The target is an M48 family metallopeptidase from a Saprospiraceae bacterium, possibly a single domain of it.

Target sequence: MVSYLKIGNHDIPIKIIQEWRMSTRVALGKDYVILRIPKNIFGNQISKHLSWAEDWLHKVECKKPNTLLRYVNVTKYENGSVFIIGEKNFQLHIVKTETSVATIKLKENNRLFICFPNSPGMDEQKVIRHLLSRFFCRYFLPQLKERVHHFNAHYFKQEIKAVRMKYNKSNWGSCSRDKNLNFSVRLFLGPKELLDYVIVHELAHLLEMNHSPKFWKIVENIMPDYKKHEKLLKTNSHAYDF

Starting minibinder sequence: DIIEEFLKKQGYNPKELKVAKEILLLYVEDWFGSIEAFEKASKSDQQEFMDDIKENWEYFKAEIMIALN

In silico complex, binder last:
Amino acid sequence: MVSYLKIGNHDIPIKIIQEWRMSTRVALGKDYVILRIPKNIFGNQISKHLSWAEDWLHKVECKKPNTLLRYVNVTKYENGSVFIIGEKNFQLHIVKTETSVATIKLKENNRLFICFPNSPGMDEQKVIRHLLSRFFCRYFLPQLKERVHHFNAHYFKQEIKAVRMKYNKSNWGSCSRDKNLNFSVRLFLGPKELLDYVIVHELAHLLEMNHSPKFWKIVENIMPDYKKHEKLLKTNSHAYDF
Amino acid sequence: DIIEEFLKKQGYNPKELKVAKEILLLYVEDWFGSIEAFEKASKSDQQEFMDDIKENWEYFKAEIMIALN
Repeated sequence: MVSYLKIGNHDIPIKIIQEWRMSTRVALGKDYVILRIPKNIFGNQISKHLSWAEDWLHKVECKKPNTLLRYVNVTKYENGSVFIIGEKNFQLHIVKTETSVATIKLKENNRLFICFPNSPGMDEQKVIRHLLSRFFCRYFLPQLKERVHHFNAHYFKQEIKAVRMKYNKSNWGSCSRDKNLNFSVRLFLGPKELLDYVIVHELAHLLEMNHSPKFWKIVENIMPDYKKHEKLLKTNSHAYDF
Repeated sequence: DIIEEFLKKQGYNPKELKVAKEILLLYVEDWFGSIEAFEKASKSDQQEFMDDIKENWEYFKAEIMIALN
């Protein structure tokens, strides 16, 4: 049974498991908070266990802010939704049409027109997310390339085979042995300094493939405060997602 | 053809495979600039592209399903 507890402004999913046990336990699960309670035939005691779990979750949020955001559902894409990415506001216009292929088109005033075939049973939310990710990759790629070449010209002066952008949930960036640099479009949801940190990090791999002390010295010489940005990416990963 | 081989493994029949391939070739153009550039790319670069397709397959499947309807 999954219930919800309001922690701050968010509803956090909690799976309640009644077991043969003496004490209540709470843990952070993969998709929900797990609350294991002693078996009880009276519903009033469940509310006491939920109150105890709520207090525990407040303590978790206090010690590591935004830890619980991984359980918050991603914002649903609706007609009129506004996206703030790359310091720009994009407004979604979602329209059903007689087309065979879903499309996305930028019009004036940063309006994104997403056209769907009128087809029952379609998973619109997955398709909209995919169209948005492809559009933003194309839209921001020139800016990414300019920034990468700026840092390369000033600090590294290395050969780069390609600079690419894609949606990547697992990695913020990568550098292949063939000198292909890949970056997640998610970086444009965060501060410019996070993008710059990831650019410097991947360019440093052109000089040092391993995360050795030598690699980190290269990064630190260019960005003395790099640990701040690394921590921010680690603790706010789900906040920079769409 | 590495794209066709992947799509056949996903269970598309010949008619469906043509449509599915057209969708993935749009993504090839985003990634490589042209289909010709993809065909001339190294096996390593082609495999990197295919790995990205696999990682995001749930989303590509949804787009293909729309085009097949």

Every structure and every verdict on binding here comes from computation, not from experiment.

Does the F32Q/F60Y/A67Y variant lose affinity for the target? No, its predicted affinity is about that of the starting design, which remains the incumbent. In that design, binder F60 rests against target H130, while F32 only grazes target R164 and A67 lies at the edge of target S100 and V101. The variant cannot be placed with confidence, so the tie is weak evidence that these replacements are tolerated.

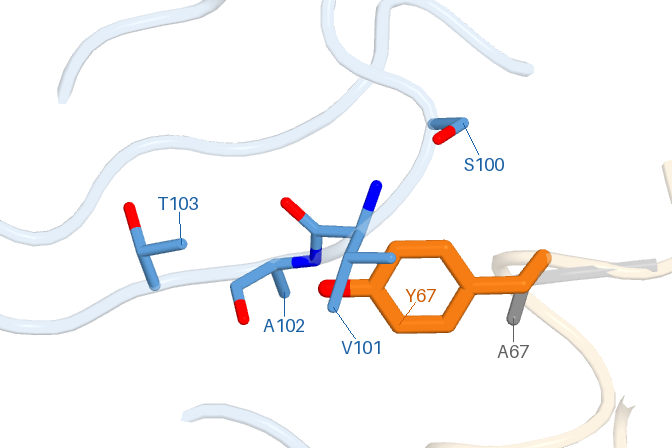
A67Y, overlaid on the earlier design's pose near target S100, V101, A102 and T103, with the old side chain gray, the new one orange and target residues blue. The close-ups each come from a single predicted structure, whose polar contacts are dashed; the text counts only contacts that most of the models share.

Were the binder to carry D45T, how would it fare? Likely better, and this variant becomes the incumbent. On binder helix 4, D45 forms a salt bridge with target K161 and a hydrogen bond to N180, but it also holds a negative charge close to target D178. Threonine gives up the bridge and hydrogen-bonds to both D178 and N180. Trading repulsion for a hydrogen bond probably explains the gain. Binder S42 also bonds to D178 now, and binder W31 and F32 settle against target R164, although binder E48 loses its salt bridge to that arginine.

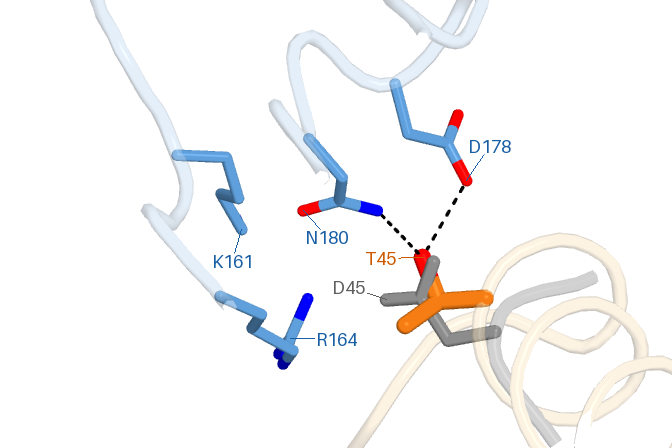
D45T with target K161, R164, D178 and N180.

Does E48G/E55D/I66G push affinity up or down? Down, and steeply, in the prediction. All three positions lie on binder helix 4. In the incumbent, E48 hydrogen-bonds to target S176 and N180, E55 bonds to target S170, and I66 nestles among target V101, A102, P117, M122 and V127. Glycine removes a side chain and tends to loosen a helix, while aspartate has less reach than glutamate. No reliable pose emerges, and the blame cannot be assigned to any one replacement.

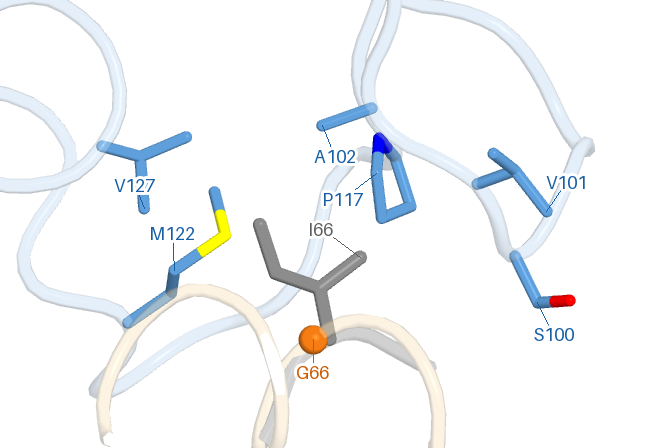
I66G, overlaid on the earlier design's pose, with target S100, V101, A102, P117, M122 and V127.

After the F60K replacement, does binding go down? Yes, predicted binding falls sharply. The ring of binder F60, on helix 4, lies against target H130. Lysine swaps that flat surface for a flexible, positive chain near a target helix already rich in lysine and arginine. Lost packing and charge repulsion are both plausible causes, though the variant's placement is too uncertain to tell them apart.

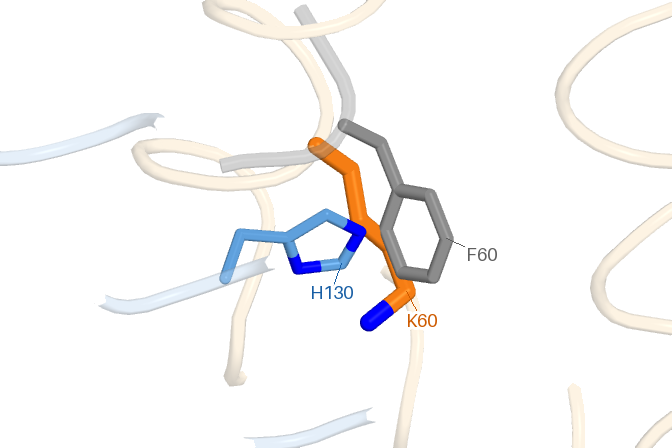
F60K with target H130.

Does S44R/T45N/Y59D improve recognition of the target? No, modelled recognition becomes much worse. In the incumbent's helix 4, S44 just brushes target D178, T45 hydrogen-bonds to D178 and N180, and Y59 leans on target K126, R129 and H130. On charge alone, arginine near D178 and aspartate near the basic residues look attractive, yet the variant finds no dependable pose. Disturbing the T45 hydrogen bonds could contribute, but the three effects are not separable.

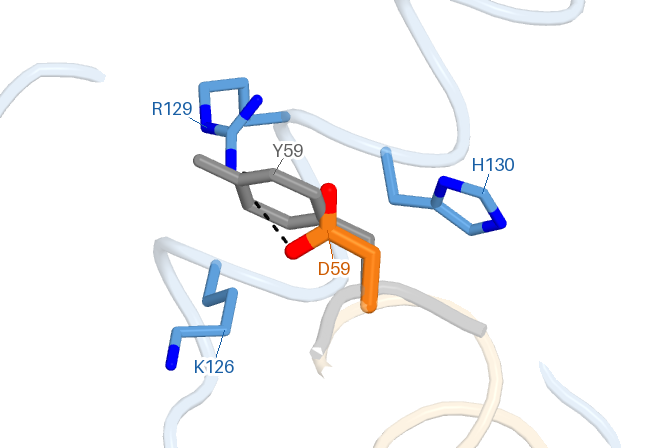
Y59D with target K126, R129 and H130.

If we introduce E58D/E63L/I66T, should we expect the binder to improve? No, expect a large decline. Along the incumbent's helix 4, E58 pairs with target K126, E63 engages target H130 and R134, and I66 covers the nonpolar patch around target P117, M122 and V127. The variant shortens one acid, removes another and brings a hydroxyl to that patch. Its pose is uncertain, and any of these changes might contribute.

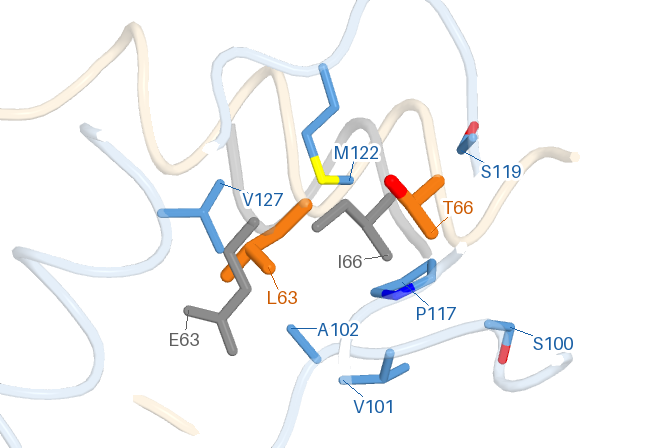
I66T and E63L with target S100, V101, A102, P117, S119, M122 and V127.

Does the Y59G variant lose affinity? No, it gains a great deal of predicted affinity and takes over as the incumbent. Binder Y59 packs against target K126, R129 and H130, whereas glycine makes only glancing contact with H130. The neighbouring binder F60 now reaches target R134, while binder E55 loses its bond to target S170 and binder E63 packs less on H130. These contacts do not readily explain so large a gain. Perhaps the bulky ring keeps helix 4 from seating well. If so, losing that ring is unlikely to be what sinks the earlier variant containing Y59D.

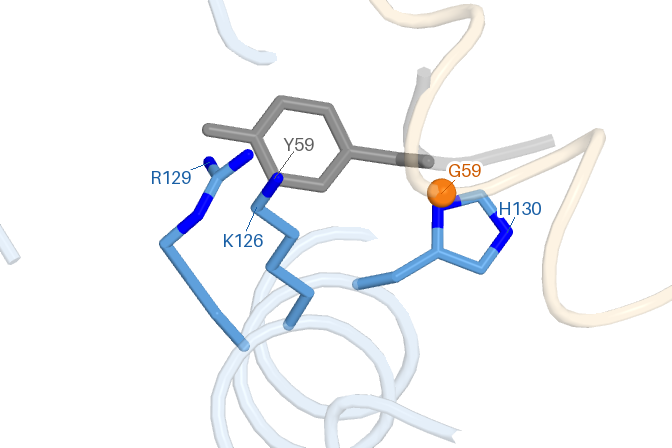
Y59G with target K126, R129 and H130.

How would a binder carrying W31F fare against the target? Likely on par with the incumbent, which stays. On binder helix 2, W31 hydrogen-bonds through its backbone to target R164 and packs against R164 and K166. Phenylalanine keeps the backbone bond and the R164 packing but loses K166. Binder E48 also moves away from the like charge of target D178, which may offset that loss. In this setting, the smaller ring seems sufficient.

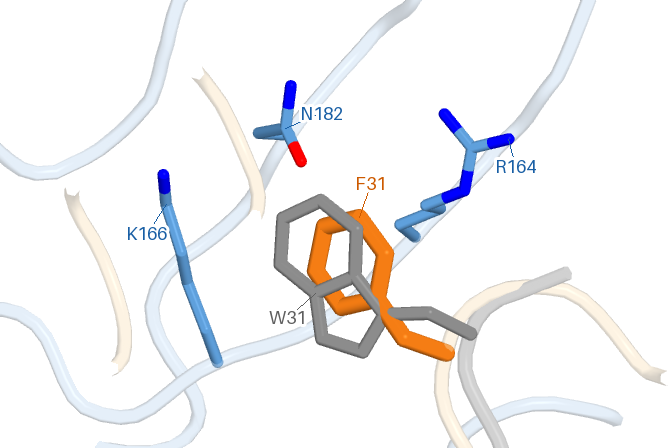
W31F with target R164, K166 and N182.

Which way does N56I move affinity? Far down, according to the model. Binder N56, on helix 4, hydrogen-bonds to the backbone of target Y167. Isoleucine has no polar group to do this and offers only faint contact with target H130 and Y167 in return. Binder E48 also loses its bond to target N180, and binder M65 comes away from target M122. The asparagine probably acts as an anchor that helps position the whole helix.

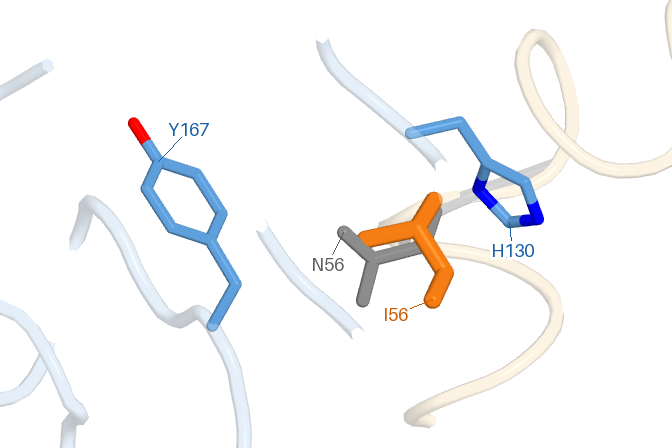
N56I with target H130 and Y167.

With S42Q in place, does binding go down? Yes, computed binding drops a long way. Binder S42 sits in a loop just before helix 4 and hydrogen-bonds to target D178. Glutamine is polar too, but it hardly reaches that partner, perhaps because it is too long for such a close approach. Binder S44 picks up a bond to D178, evidently without making up the difference, and binder F60 loses its packing on target R134.

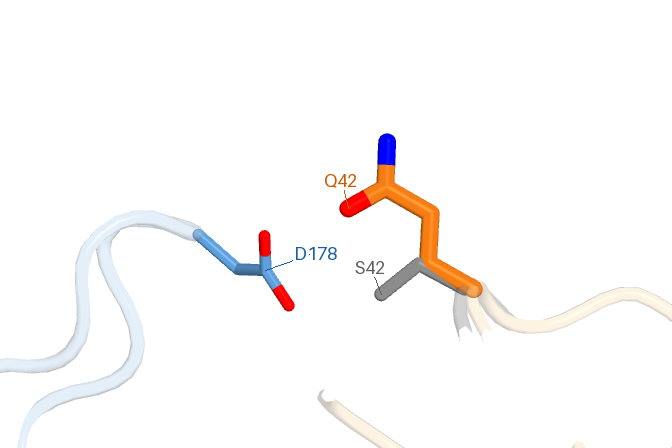
S42Q with target D178.

Does D52N/E63L/M65K confer improved recognition? Yes, predicted recognition improves, and all three helix 4 replacements enter the incumbent. Binder N52 packs on target K166 just as D52 does. L63 gives up the glutamate's hydrogen bond to target H130 and sits loosely near A102, H130 and L131. K65 lacks the methionine's packing on target M122 and only skims G121.

The benefit may be indirect, since binder Y27 now packs on and hydrogen-bonds to target H130, and binder E55 forms a salt bridge with target K166. No single replacement can take the credit. E63L also appears in an earlier variant that declines, so its value cannot be read from either group alone.

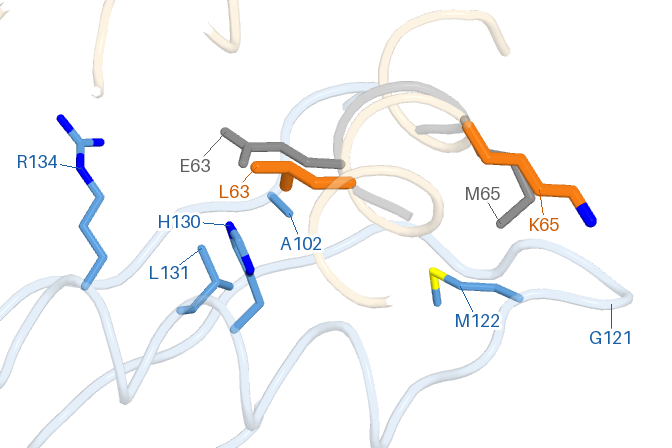
E63L and M65K with target A102, G121, M122, H130, L131 and R134.

Should we expect K8V/K21L/I66V to improve the binder? No, expect a decline. Binder positions 8 and 21, on helices 1 and 2, make no lasting contact with the target before or after. Binder I66 packs on target P117, M122 and V127, and the shorter valine no longer reaches V127. That lost contact is a plausible cause, consistent with the poor showing of the variants carrying glycine or threonine here. However, position 66 never changes alone, and replacing the lysines could affect the binder's fold or charge.

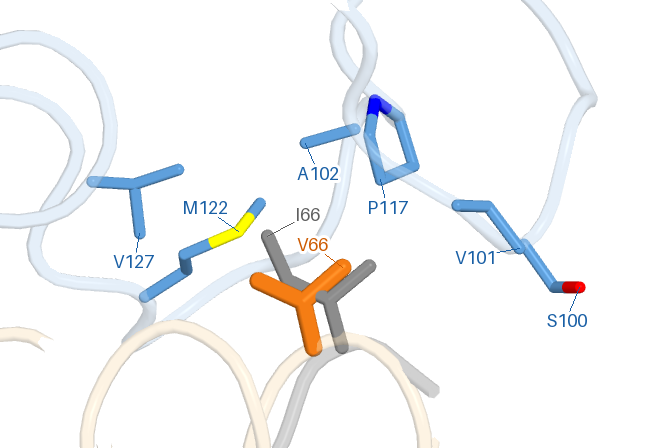
I66V with target S100, V101, A102, P117, M122 and V127.

Does the D30E variant lose affinity for the target? No, predicted affinity is preserved, and the incumbent keeps its place. On binder helix 2, either acid forms salt bridges with target R134 and R138 and packs on R138. The flexible arginines can presumably accommodate the extra length. Elsewhere, binder L63 gains packing on target H130 as binder Y27 loses its hold there, and binder E48 drops its bond to target N180, with little net effect.

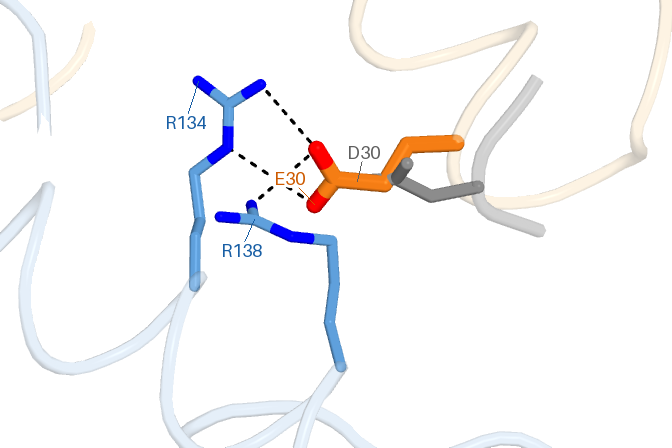
D30E with target R134 and R138.

Were the present incumbent to carry W31F, how would it fare? Likely far worse, although the same replacement is neutral before D52N/E63L/M65K. Binder F31 keeps the backbone bond to target R164 and packs on R164, M165 and K166, so the local contacts do not explain the drop. Farther away, binder N52 and E55 gain bonds to the target backbone, but binder Y27 loses target H130 and binder E48 loses target S176. The smaller ring may shift the binder at a cost to the Y27 contact, which the earlier incumbent does not have.

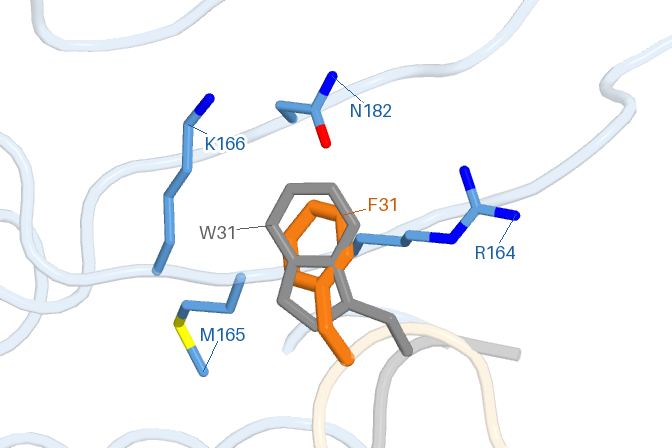
W31F with target R164, M165, K166 and N182.

Does F32Y send affinity up or down? Down by a wide margin, the model suggests. At this position on binder helix 2, both rings pack on target R164. The difference shows up at binder E48, which loses its hydrogen bonds to target S176 and N180. Neither its retreat from the like charge of target D178 nor new bonds from binder E55 to target S170 appear to compensate. The added hydroxyl may nudge the binder out of register with the target's strands.

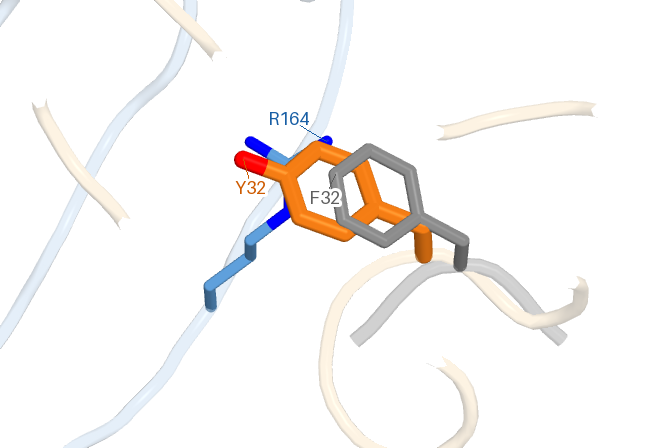
F32Y with target R164.

After the K9E replacement, does binding go down? No, predicted binding stays level, and the incumbent is retained. Position 9 is on binder helix 1, and neither lysine nor glutamate makes steady contact with the target. Reversing a charge away from the interface seems to matter little here.

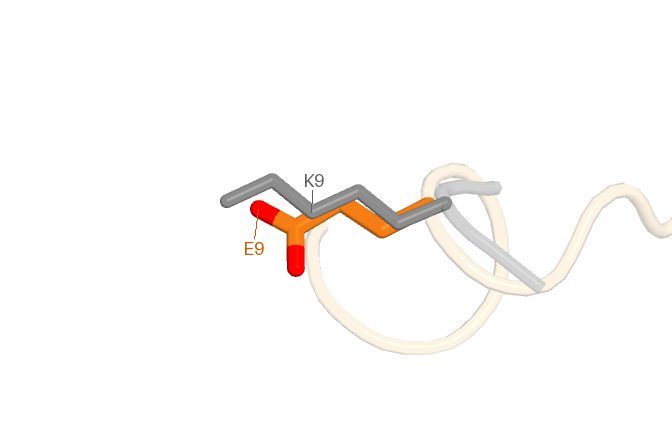
K9E, with no target residue close enough to be drawn.

The best design overall carries D45T/D52N/Y59G/E63L/M65K. It is predicted to bind far better than the starting design, with a confidently modelled interface.

Final sequence: DIIEEFLKKQGYNPKELKVAKEILLLYVEDWFGSIEAFEKASKSTQQEFMDNIKENWEGFKALIKIALN

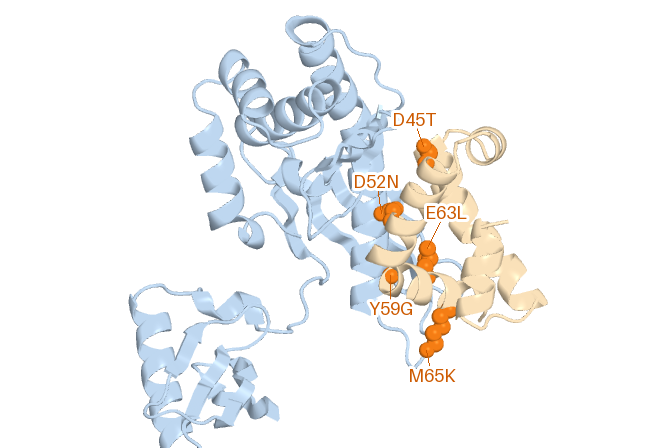
The whole final complex, with the target pale blue, the binder pale orange and side chains that differ from the start shown as orange spheres.

What, then, does this target want from a binder? The predictions favor an interface carried by binder helices 2 and 4. On helix 2, they favor an acid of either length at position 30 for target R134 and R138, Y27 against target H130, and W31 and F32 against target R164. Near target S176, D178 and N180, they favor the small hydroxyl side chains of binder S42 and T45, together with the hydrogen bonds of E48. Further along helix 4, binder E55 and E58 pair with target K166 and K126, N56 bonds to the backbone of target Y167, and F60 packs on target H130. Glycine is preferred to tyrosine at binder position 59, and isoleucine appears best suited at 66 for target P117, M122 and V127. Binder N52, L63 and K65 are supported only as a set.

The predictions argue against aspartate at binder position 45, glutamine at 42, isoleucine at 56, lysine at 60 and, less certainly, smaller side chains at 66. Even the conservative aromatic replacements W31F and F32Y are best avoided in the final design, where they keep their local packing but are predicted to cost hydrogen bonds elsewhere.